The target was an orphan protein from bacteria, possibly a single domain of it: MIPVETDGFRFEFSDAIAAFVFDEKDRTKATFHGVPMKGVDVVAEFDEAYVYIEIKDYDAELASTYDVNTYSTNEELKEKRKAFKWLKNYLKYKYRDSYLYRHAEDKVEKPIHYICLLTFDNALNSKFTKGLQQELPIGRKSRRWNKSLAQSCRVLNIERWNLNFPKWPVSKVA

The starting nanobody, numbered sequentially like the target, was: QVQLVETGGGLVQPGGSLRLSCTASGFDVSKQSPTWYRQAPGKQRELVAVIDVIFGRTNYTDSVRGRFTISRDNTKNMVYLQMNSLKPEDTAVYYCNVDDDESWGQGTQVTVSS

In silico complex, binder last:
């Protein structure tokens, strides 16, 4: 079991080979990178895959900013669509920069799965999942490629994470 | 474009068995996490069973663990739920999904009653 605690959450990976804070901000740790690239929060390694994990914790007020499912006027919806697009692009580039960094480390030899832990409701997270799946190169996107750059992408909240991955329980730190 | 069609529901006595099927179109089941949900009258839709997309591991809600089995056939793009030792509290409309809260089929009614 490998515990990882970051961004107000604790993960317990019972069957990982390695798991660590990837976008390490503590300059005293060996995993501090210092490179001007985006990075996902956690990388976990398994025998047959890597899992990249991005974490965003939102309170209800801030979450409403992105909630394209709930609006009163068309003007409100337009502003929410801008915020939604911005966050979707941010999550996309968190993955792409992390992949590029790991490529420079020679650590992209296994299939890679991307999971975003966002504390939104299931309907909003479903929209982010679909949006990211359309924009990330899930599977082989080009006929000229010999391998996939990303195997899967999901956006889950805490409840759905724990239902999908009972071997990797996640909880908020008190 | 995503369409999900659930079949195999019906009326069954307590202790009986049913096998539900889900035909999926507009996506590839092998690249998603197939899931079964159920919704009893007056209750919220609840997750019943899941196959994770990363390692293909199964998980179940406690009330059905050991009695229900989720499976898939990637060549037919189908998902199944084998339900054994059925109880009256399993009565619900059953839905399959691939973690897409906006694309639901009509579901299939399972009624467990003597």
């Amino acid at each position: 079991m490998i515990p990882v605690e970051t961004d107000g959450f604790r993960f317990e990976f019972s069957d990982a080979i390695a798991a660590f804070v990837f976008d390490e901000k503590d300059r005293t740790k060996a995993t501090f990178h210092g490179v001007p690239m985006k990075g996902v929060d956690v990388v976990a390694e398994f025998d047959e895959a890597y899992v990249y994990i991005e974490i965003k914790d939102y309170d209800a007020e801030l979450a409403s900013t992105y909630d394209v499912n709930t609006y009163s006027t068309n003007e409100e919806l337009k502003e929410k669509r801008k915020a939604f697009k911005w966050l979707k692009n941010y999550l996309k580039y968190k993955y792409r920069d992390s992949y590029l960094y790991r490529h420079a480390e020679d650590k992209v030899e296994k299939p890679i799965h991307y999971i975003c832990l966002l504390t939104f409701d299931n309907a909003l997270n479903s929209k982010f999942t679909k949006g990211l799946q359309q924009e990330l190169p899930i599977g082989r996107k080009s006929r000229r490629w010999n391998k996939s750059l990303a195997q899967s992408c999901r956006v889950l909240n805490i409840e759905r994470w724990n239902l999908n991955f009972p071997k990797w329980p996640v909880s908020k730190v008190a | 474009q995503v369409q999900l069609v659930e079949t195999g529901g019906g009326l069954v006595q307590p202790g009986g068995s049913l096998r539900l099927s889900c035909t999926a179109s507009g996506f590839d089941v092998s690249k998603q996490s197939p899931t079964w949900y159920r919704q009893a009258p007056g209750k919220q839709r609840e997750l019943v069973a899941v196959i994770d997309v990363i390692f293909g591991r199964t998980n179940y809600t406690d009330s059905v663990r050991g009695r229900f089995t989720i499976s898939r056939d990637n060549t037919k793009n189908m998902v199944y739920l084998q339900m054994n030792s059925l109880k009256p509290e399993d009565t619900a409309v059953y839905y399959c999904n691939v973690d897409d809260d906006e694309s639901w089929g009509q579901g299939t009614q399972v009624t467990v009653s003597s």

All structures and binding outcomes here were computed, and none was measured.

## Trial 1: position 57

Isoleucine in place of the binder's Arg57 was worth a look, because it severely impaired predicted binding. This CDR2 arginine had formed a salt bridge with target Asp15, despite lying near the like-charged Lys167. Isoleucine cannot form that bridge, which may explain why no reliable complex emerged.

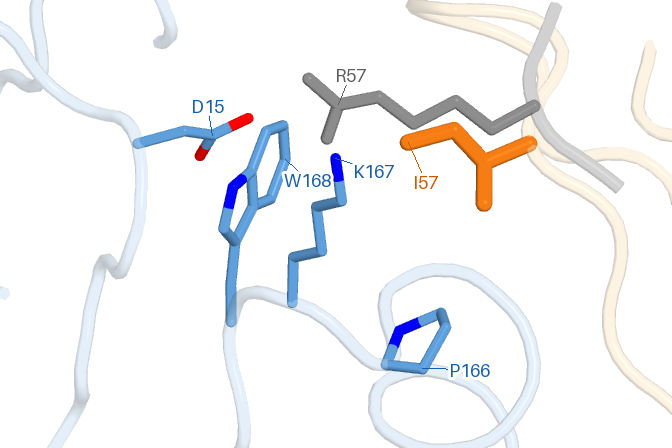
Isoleucine in place of Arg57 near target Asp15 and Lys167, with the old side chain gray, the new one orange and target residues blue. Here and below, any dashes link polar atoms that lie close in one sampled model; the text goes by what most predictions agree on, which may be fewer bonds.

## Trial 2: positions 52 and 59

Tyrosine in place of Asp52 and glutamate in place of Asn59 were tried together; binding dropped sharply, per model. In CDR2, Asp52 had rested against target Phe165, while Asn59 hydrogen-bonded to the backbone of target Leu163 and touched Pro166. The variant could not be placed confidently, leaving open whether bulk or charge was responsible.

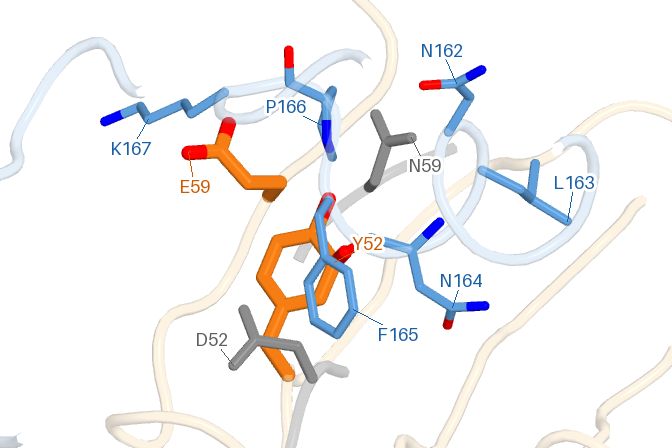
Tyrosine at 52 and glutamate at 59, beside target Leu163, Phe165 and Pro166.

## Trial 3: position 103

Once tryptophan was put in place of Ser103, the predicted interaction was undermined. Neither residue made steady contact from this CDR3 position. Nearby, however, Asp99 and Asp100 stopped packing against target Arg154 and Lys130, respectively, and Asp101 lost its backbone hydrogen bond to target Ser126. The large ring may have disturbed the loop.

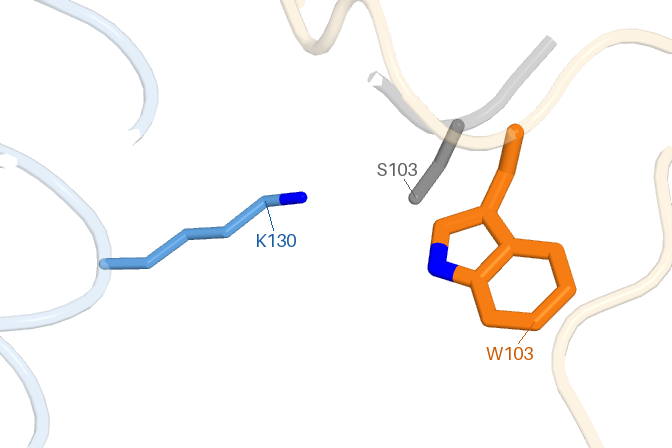
Tryptophan in place of Ser103, with target Lys130.

## Trial 4: position 57

I'd call glycine in place of Arg57 a heavy loser for predicted binding. As with isoleucine, the binding arrangement became uncertain. Since both a bulky replacement and a minimal one fared badly, the likely common cause was losing arginine's charged reach to target Asp15.

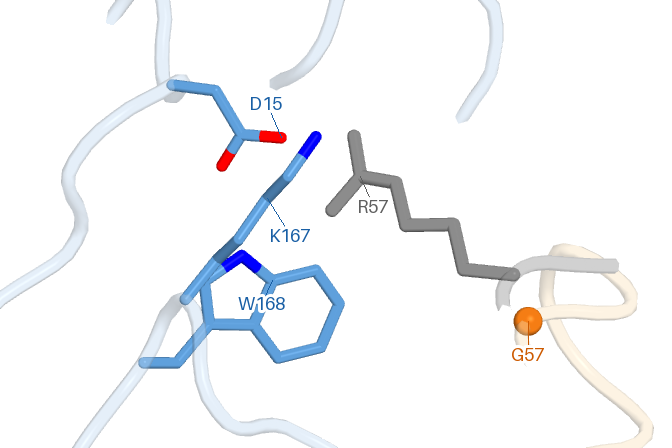
Glycine in place of Arg57, near target Asp15, Lys167 and Trp168.

## Trial 5: position 52

Glutamate in place of Asp52 merited attention, because it greatly improved predicted binding. The side chain kept its contact with target Phe165 and added one with Asn164. An extra methylene probably supplied useful reach while preserving the charge. This design became the running best.

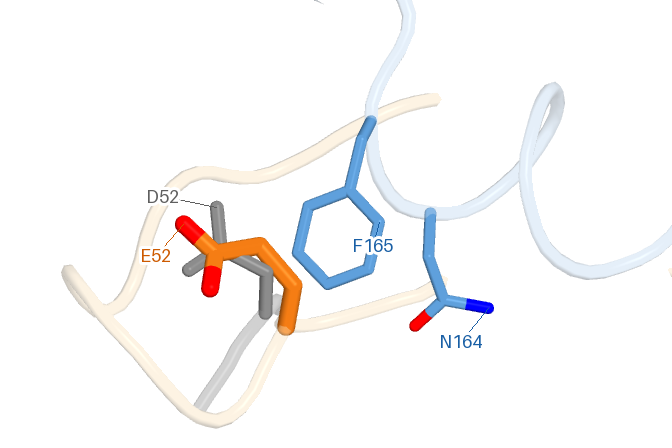
Glutamate in place of Asp52, beside target Asn164 and Phe165.

## Trial 6: positions 31, 55 and 56

Arginine in place of Lys31, glycine in place of Phe55 and asparagine in place of Gly56 were tried; modelled binding fell steeply. No dependable complex was found. Of the three original residues, only Phe55 had steadily engaged the target, at Phe46, Ala49 and Trp168. Losing that hydrophobic packing was a plausible cause, though not an isolated one.

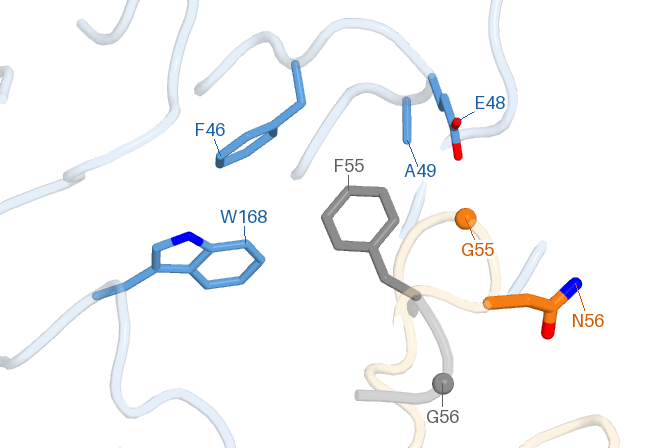
Glycine at 55 and asparagine at 56, near target Phe46, Ala49 and Trp168.

## Trial 7: positions 54 and 59

With serine in place of Ile54 and tryptophan in place of Asn59, the predicted interaction was badly undermined. Ile54 had nestled among target Val51, His113, Ile115, Phe165 and Trp168, a largely hydrophobic pocket ill suited to a small, polar serine. Tryptophan also replaced a hydrogen-bonding amide, so either substitution could account for the lack of a convincing complex.

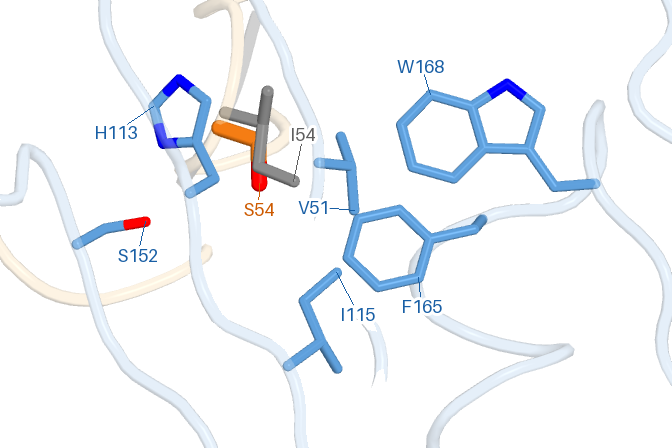
Serine in place of Ile54, among target Val51, His113, Ile115, Phe165 and Trp168.

## Trial 8: positions 31 and 99

I'd call histidine in place of Lys31, paired with asparagine in place of Asp99, a winner for predicted binding. In CDR1, His31 packed against target Ile138, where lysine had made no steady contact. Asn99 gave up salt bridges to target Arg154 and Arg160, but hydrogen-bonded to Arg154, added packing on Thr129 and kept its backbone bond to Ser126.

The binder's Val53 lost contact with target Arg154. The new contacts apparently outweighed the losses, although neither substitution could be credited alone. Both entered the running best.

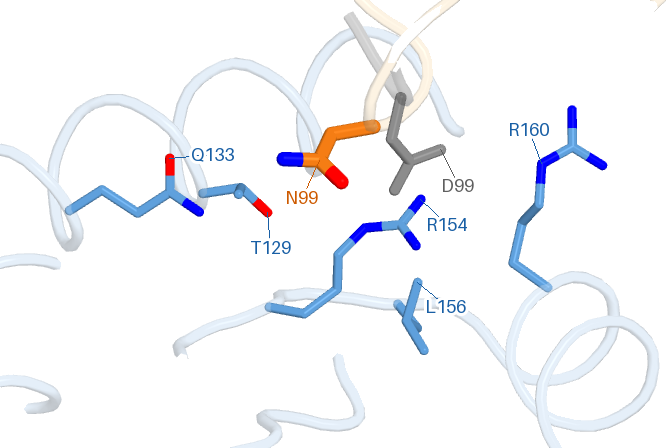
Asparagine in place of Asp99, near target Thr129, Arg154 and Arg160.

## Trial 9: position 54

Proline in place of Ile54 was worth examining, because it impaired predicted binding. It still touched target His113, Phe165 and Trp168, but no longer reached Val51 or Ile115. The compact ring seemed to leave part of the pocket unfilled.

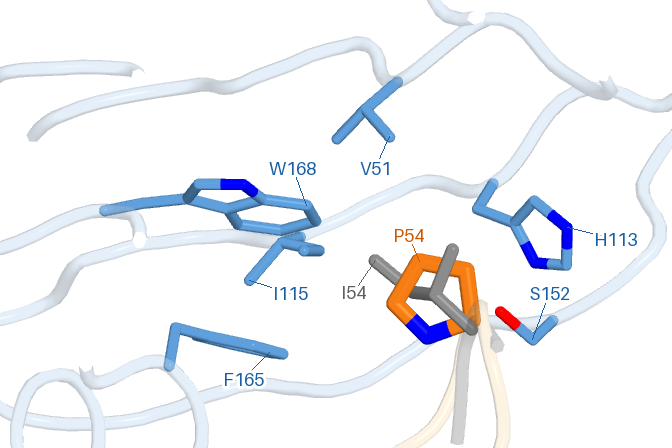
Proline in place of Ile54, with target Val51, His113, Ile115, Phe165 and Trp168.

## Trial 10: positions 33, 54 and 55

Glycine in place of Ser33, proline in place of Ile54 and leucine in place of Phe55 were tried; binding dropped heavily, per model. The binder had no trustworthy placement. Ser33 had hydrogen-bonded to target Arg154 and Asn164, and both hydrophobic CDR2 side chains shrank at once. The additions evidently compounded the cost of Pro54, in unknown shares.

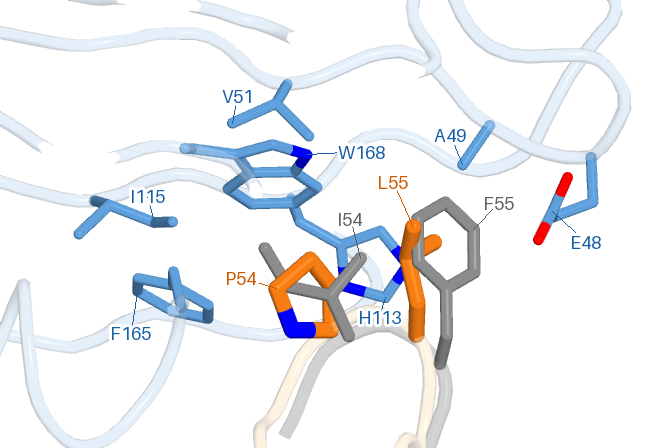
Proline at 54 and leucine at 55, near target Ala49, Ile115 and Trp168.

## Trial 11: positions 53, 54 and 55

Once proline stood in place of both Val53 and Ile54, with leucine in place of Phe55, the predicted interaction was greatly weakened. Val53 had packed against target Ser152, so three consecutive contact residues changed. Adjacent prolines may also have constrained CDR2, but the structure was too uncertain to tell.

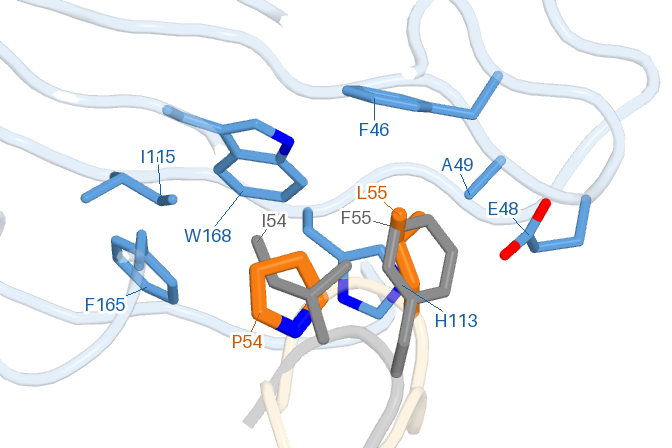
Proline at 54 and leucine at 55, near target Phe46, Phe165 and Trp168.

## Trial 12: position 100

I'd call histidine in place of Asp100 a major loser for predicted binding. In the running best, this CDR3 aspartate formed a salt bridge with target Arg160, packed against Asn122 and made a backbone hydrogen bond to Ser126. Histidine only grazed target Ser126 and Gln133, and the binder's Gln32 lost its hydrogen bond to that glutamine. A small acid probably suited this basic surface better.

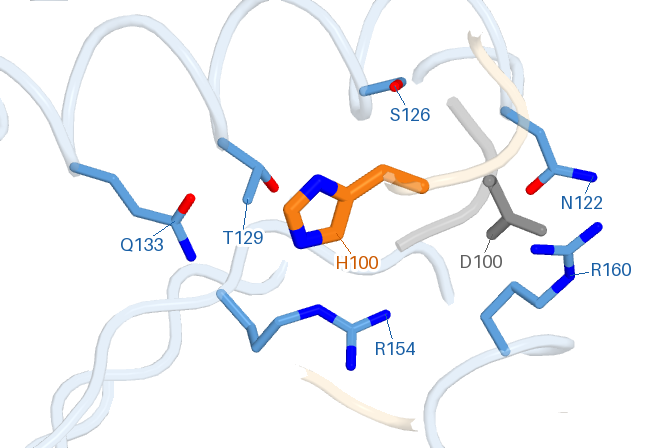
Histidine in place of Asp100, near target Ser126, Gln133 and Arg160.

## Trial 13: positions 53 and 54

Proline in place of both Val53 and Ile54 deserved a look, because it sharply impaired predicted binding. Pro53 still touched target Ser152, but Pro54 retained only His113 and Phe165. Glu52 gained bonds to target Arg154 and Asn164, while Ser33 lost its bond to target Asn164 and Glu102 its salt bridge to target Lys127. The penalty exceeded that of Pro54 alone, suggesting that the second proline distorted the loop's fit.

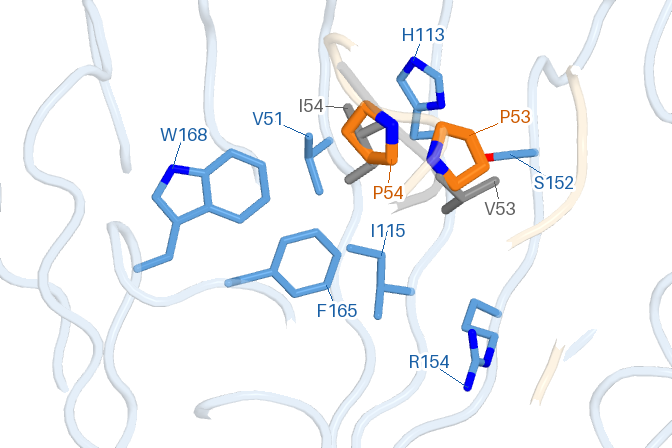
Prolines at 53 and 54, near target His113, Ser152 and Phe165.

## Trial 14: positions 54, 57 and 99

Phenylalanine in place of Ile54, glutamine in place of Arg57 and isoleucine in place of Asn99 were tried; computed binding fell a long way. No credible arrangement remained. Together they enlarged the pocket residue, removed the charge facing target Asp15 and removed the amide bonded to target Arg154. Earlier trials made losing Arg57 a sufficient suspect.

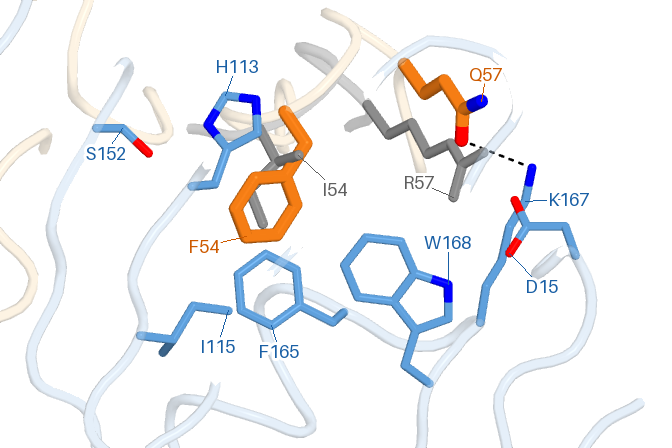
Phenylalanine at 54 and glutamine at 57, near target Asp15, Ile115 and Trp168.

## Trial 15: positions 30, 33 and 34

With glutamate in place of Ser30, glycine in place of Ser33 and methionine in place of Pro34, the predicted interaction was strengthened. The contacts did not explain why. CDR1 positions 30 and 34 made no steady contact before or after, and Gly33 merely brushed target Arg154, without serine's hydrogen bonds.

Elsewhere, Val50 gained packing on target Leu163, while Asn59 left target Pro166 and Glu102 lost its bridge to target Lys127. A more accommodating CDR1 conformation was one possibility. All three substitutions joined the running best.

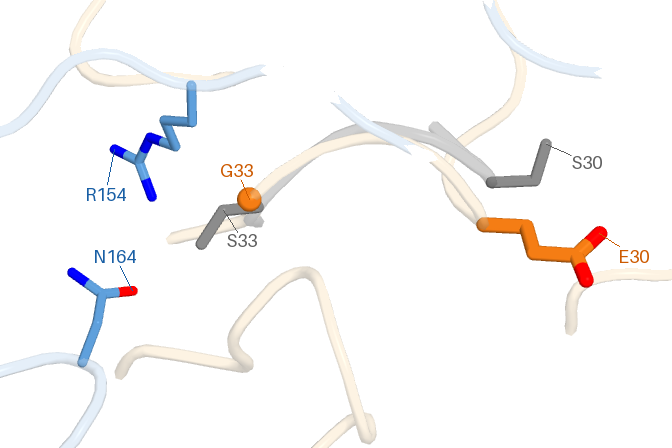
Glutamate at 30 and glycine at 33, with target Arg154 and Asn164.

## Trial 16: position 52

I'd call leucine in place of Glu52 a big loser for predicted binding. Leucine still packed against target Asn164 and Phe165, but Val50 lost target Leu163 and Ile54 lost target Val51. New contacts from Phe55 to target Glu48 and from Arg57 to target Trp168 did not compensate. Glutamate's charge or unbranched shape therefore seemed to matter as well as its reach.

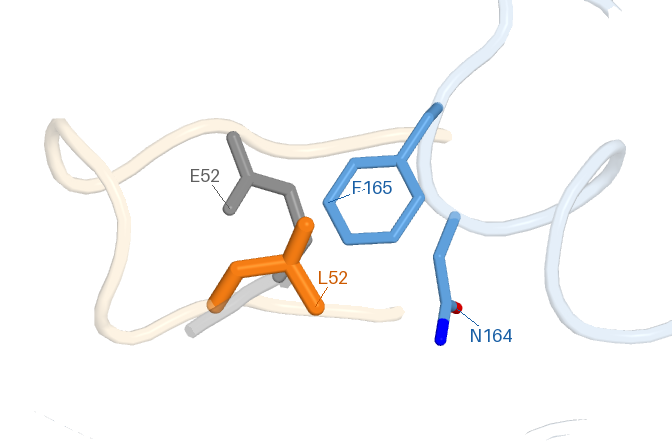
Leucine in place of Glu52, beside target Asn164 and Phe165.

## Trial 17: positions 55 and 57

Glycine in place of Phe55, with proline in place of Arg57, was worth noting, because it greatly impaired predicted binding. Gly55 made no steady contact, and Pro57 touched target Phe165 instead of bridging to Asp15. Glu52 gained bonds to target Arg154 and Asn164, but Asp100 lost its bridge to target Arg154. Removing both an aromatic contact and a charged one probably outweighed the gains.

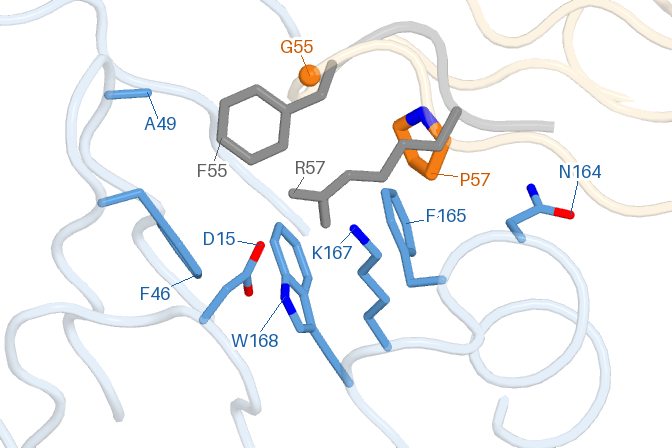
Glycine at 55 and proline at 57, near target Asp15, Phe46, Phe165 and Trp168.

## Trial 18: positions 32, 50 and 99

Leucine in place of Gln32, isoleucine in place of Val50 and histidine in place of Asn99 were tried; binding dropped steeply, per model. Leu32 could not keep the hydrogen bond to target Gln133. Ile50 added target Asn164 to its Leu163 contact, but framework Leu47 lost target Leu163.

His99 packed against target Ser126, Thr129 and Lys130 without bonding to Arg154, and binder residues 99 to 101 all lost their backbone bonds to target Ser126. Added packing apparently could not replace this polar network, though no substitution was isolated.

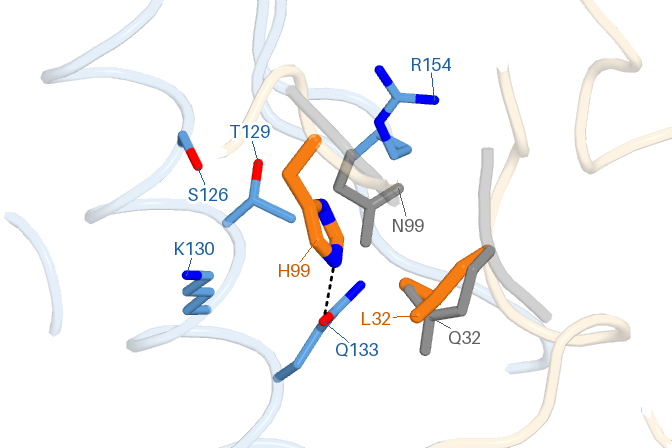
Histidine at 99 and leucine at 32, near target Ser126, Gln133 and Arg154.

## What the predictions favored

The best design came from trial 15. It carried Glu30, His31, Gly33, Met34, Glu52 and Asn99, had a confidently modelled interface and was predicted to bind far better than the start.

Its sequence was: QVQLVETGGGLVQPGGSLRLSCTASGFDVEHQGMTWYRQAPGKQRELVAVIEVIFGRTNYTDSVRGRFTISRDNTKNMVYLQMNSLKPEDTAVYYCNVNDDESWGQGTQVTVSS

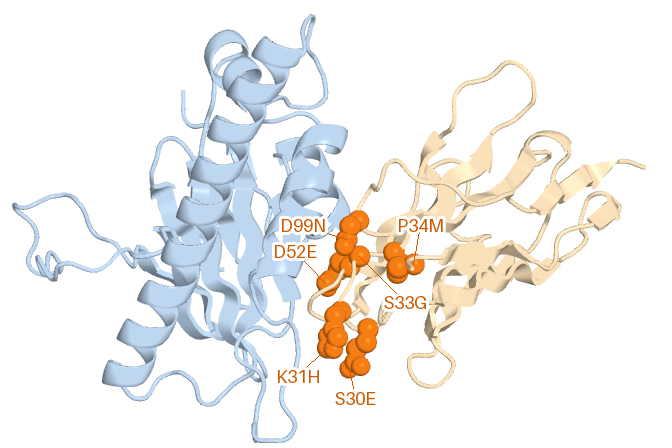
The final complex, with the target pale blue, the binder pale orange and side chains differing from the start as orange spheres.

In CDR2, the predictions favored Ile54 filling the target pocket around Val51, Ile115 and Phe165, an aromatic Phe55 against target Phe46 and Trp168, and a positive Arg57 facing target Asp15. Glutamate at 52 gave the only gain traced to a single substitution. Phe55 was never varied alone, so its case was less direct.

In CDR3, they favored compact polar residues: Asn99 and an acidic Asp100 facing target Arg154 and Arg160, with the loop's backbone bonded to target Ser126. In CDR1, His31 against target Ile138 and Gln32 bonded to target Gln133 supported the interface, while the hydrogen bonds of Ser33 were dispensable in the final combination.

They argued against prolines at 53 and 54, leucine at 52, histidine at 100, tryptophan at 103 and removing the positive charge at 57.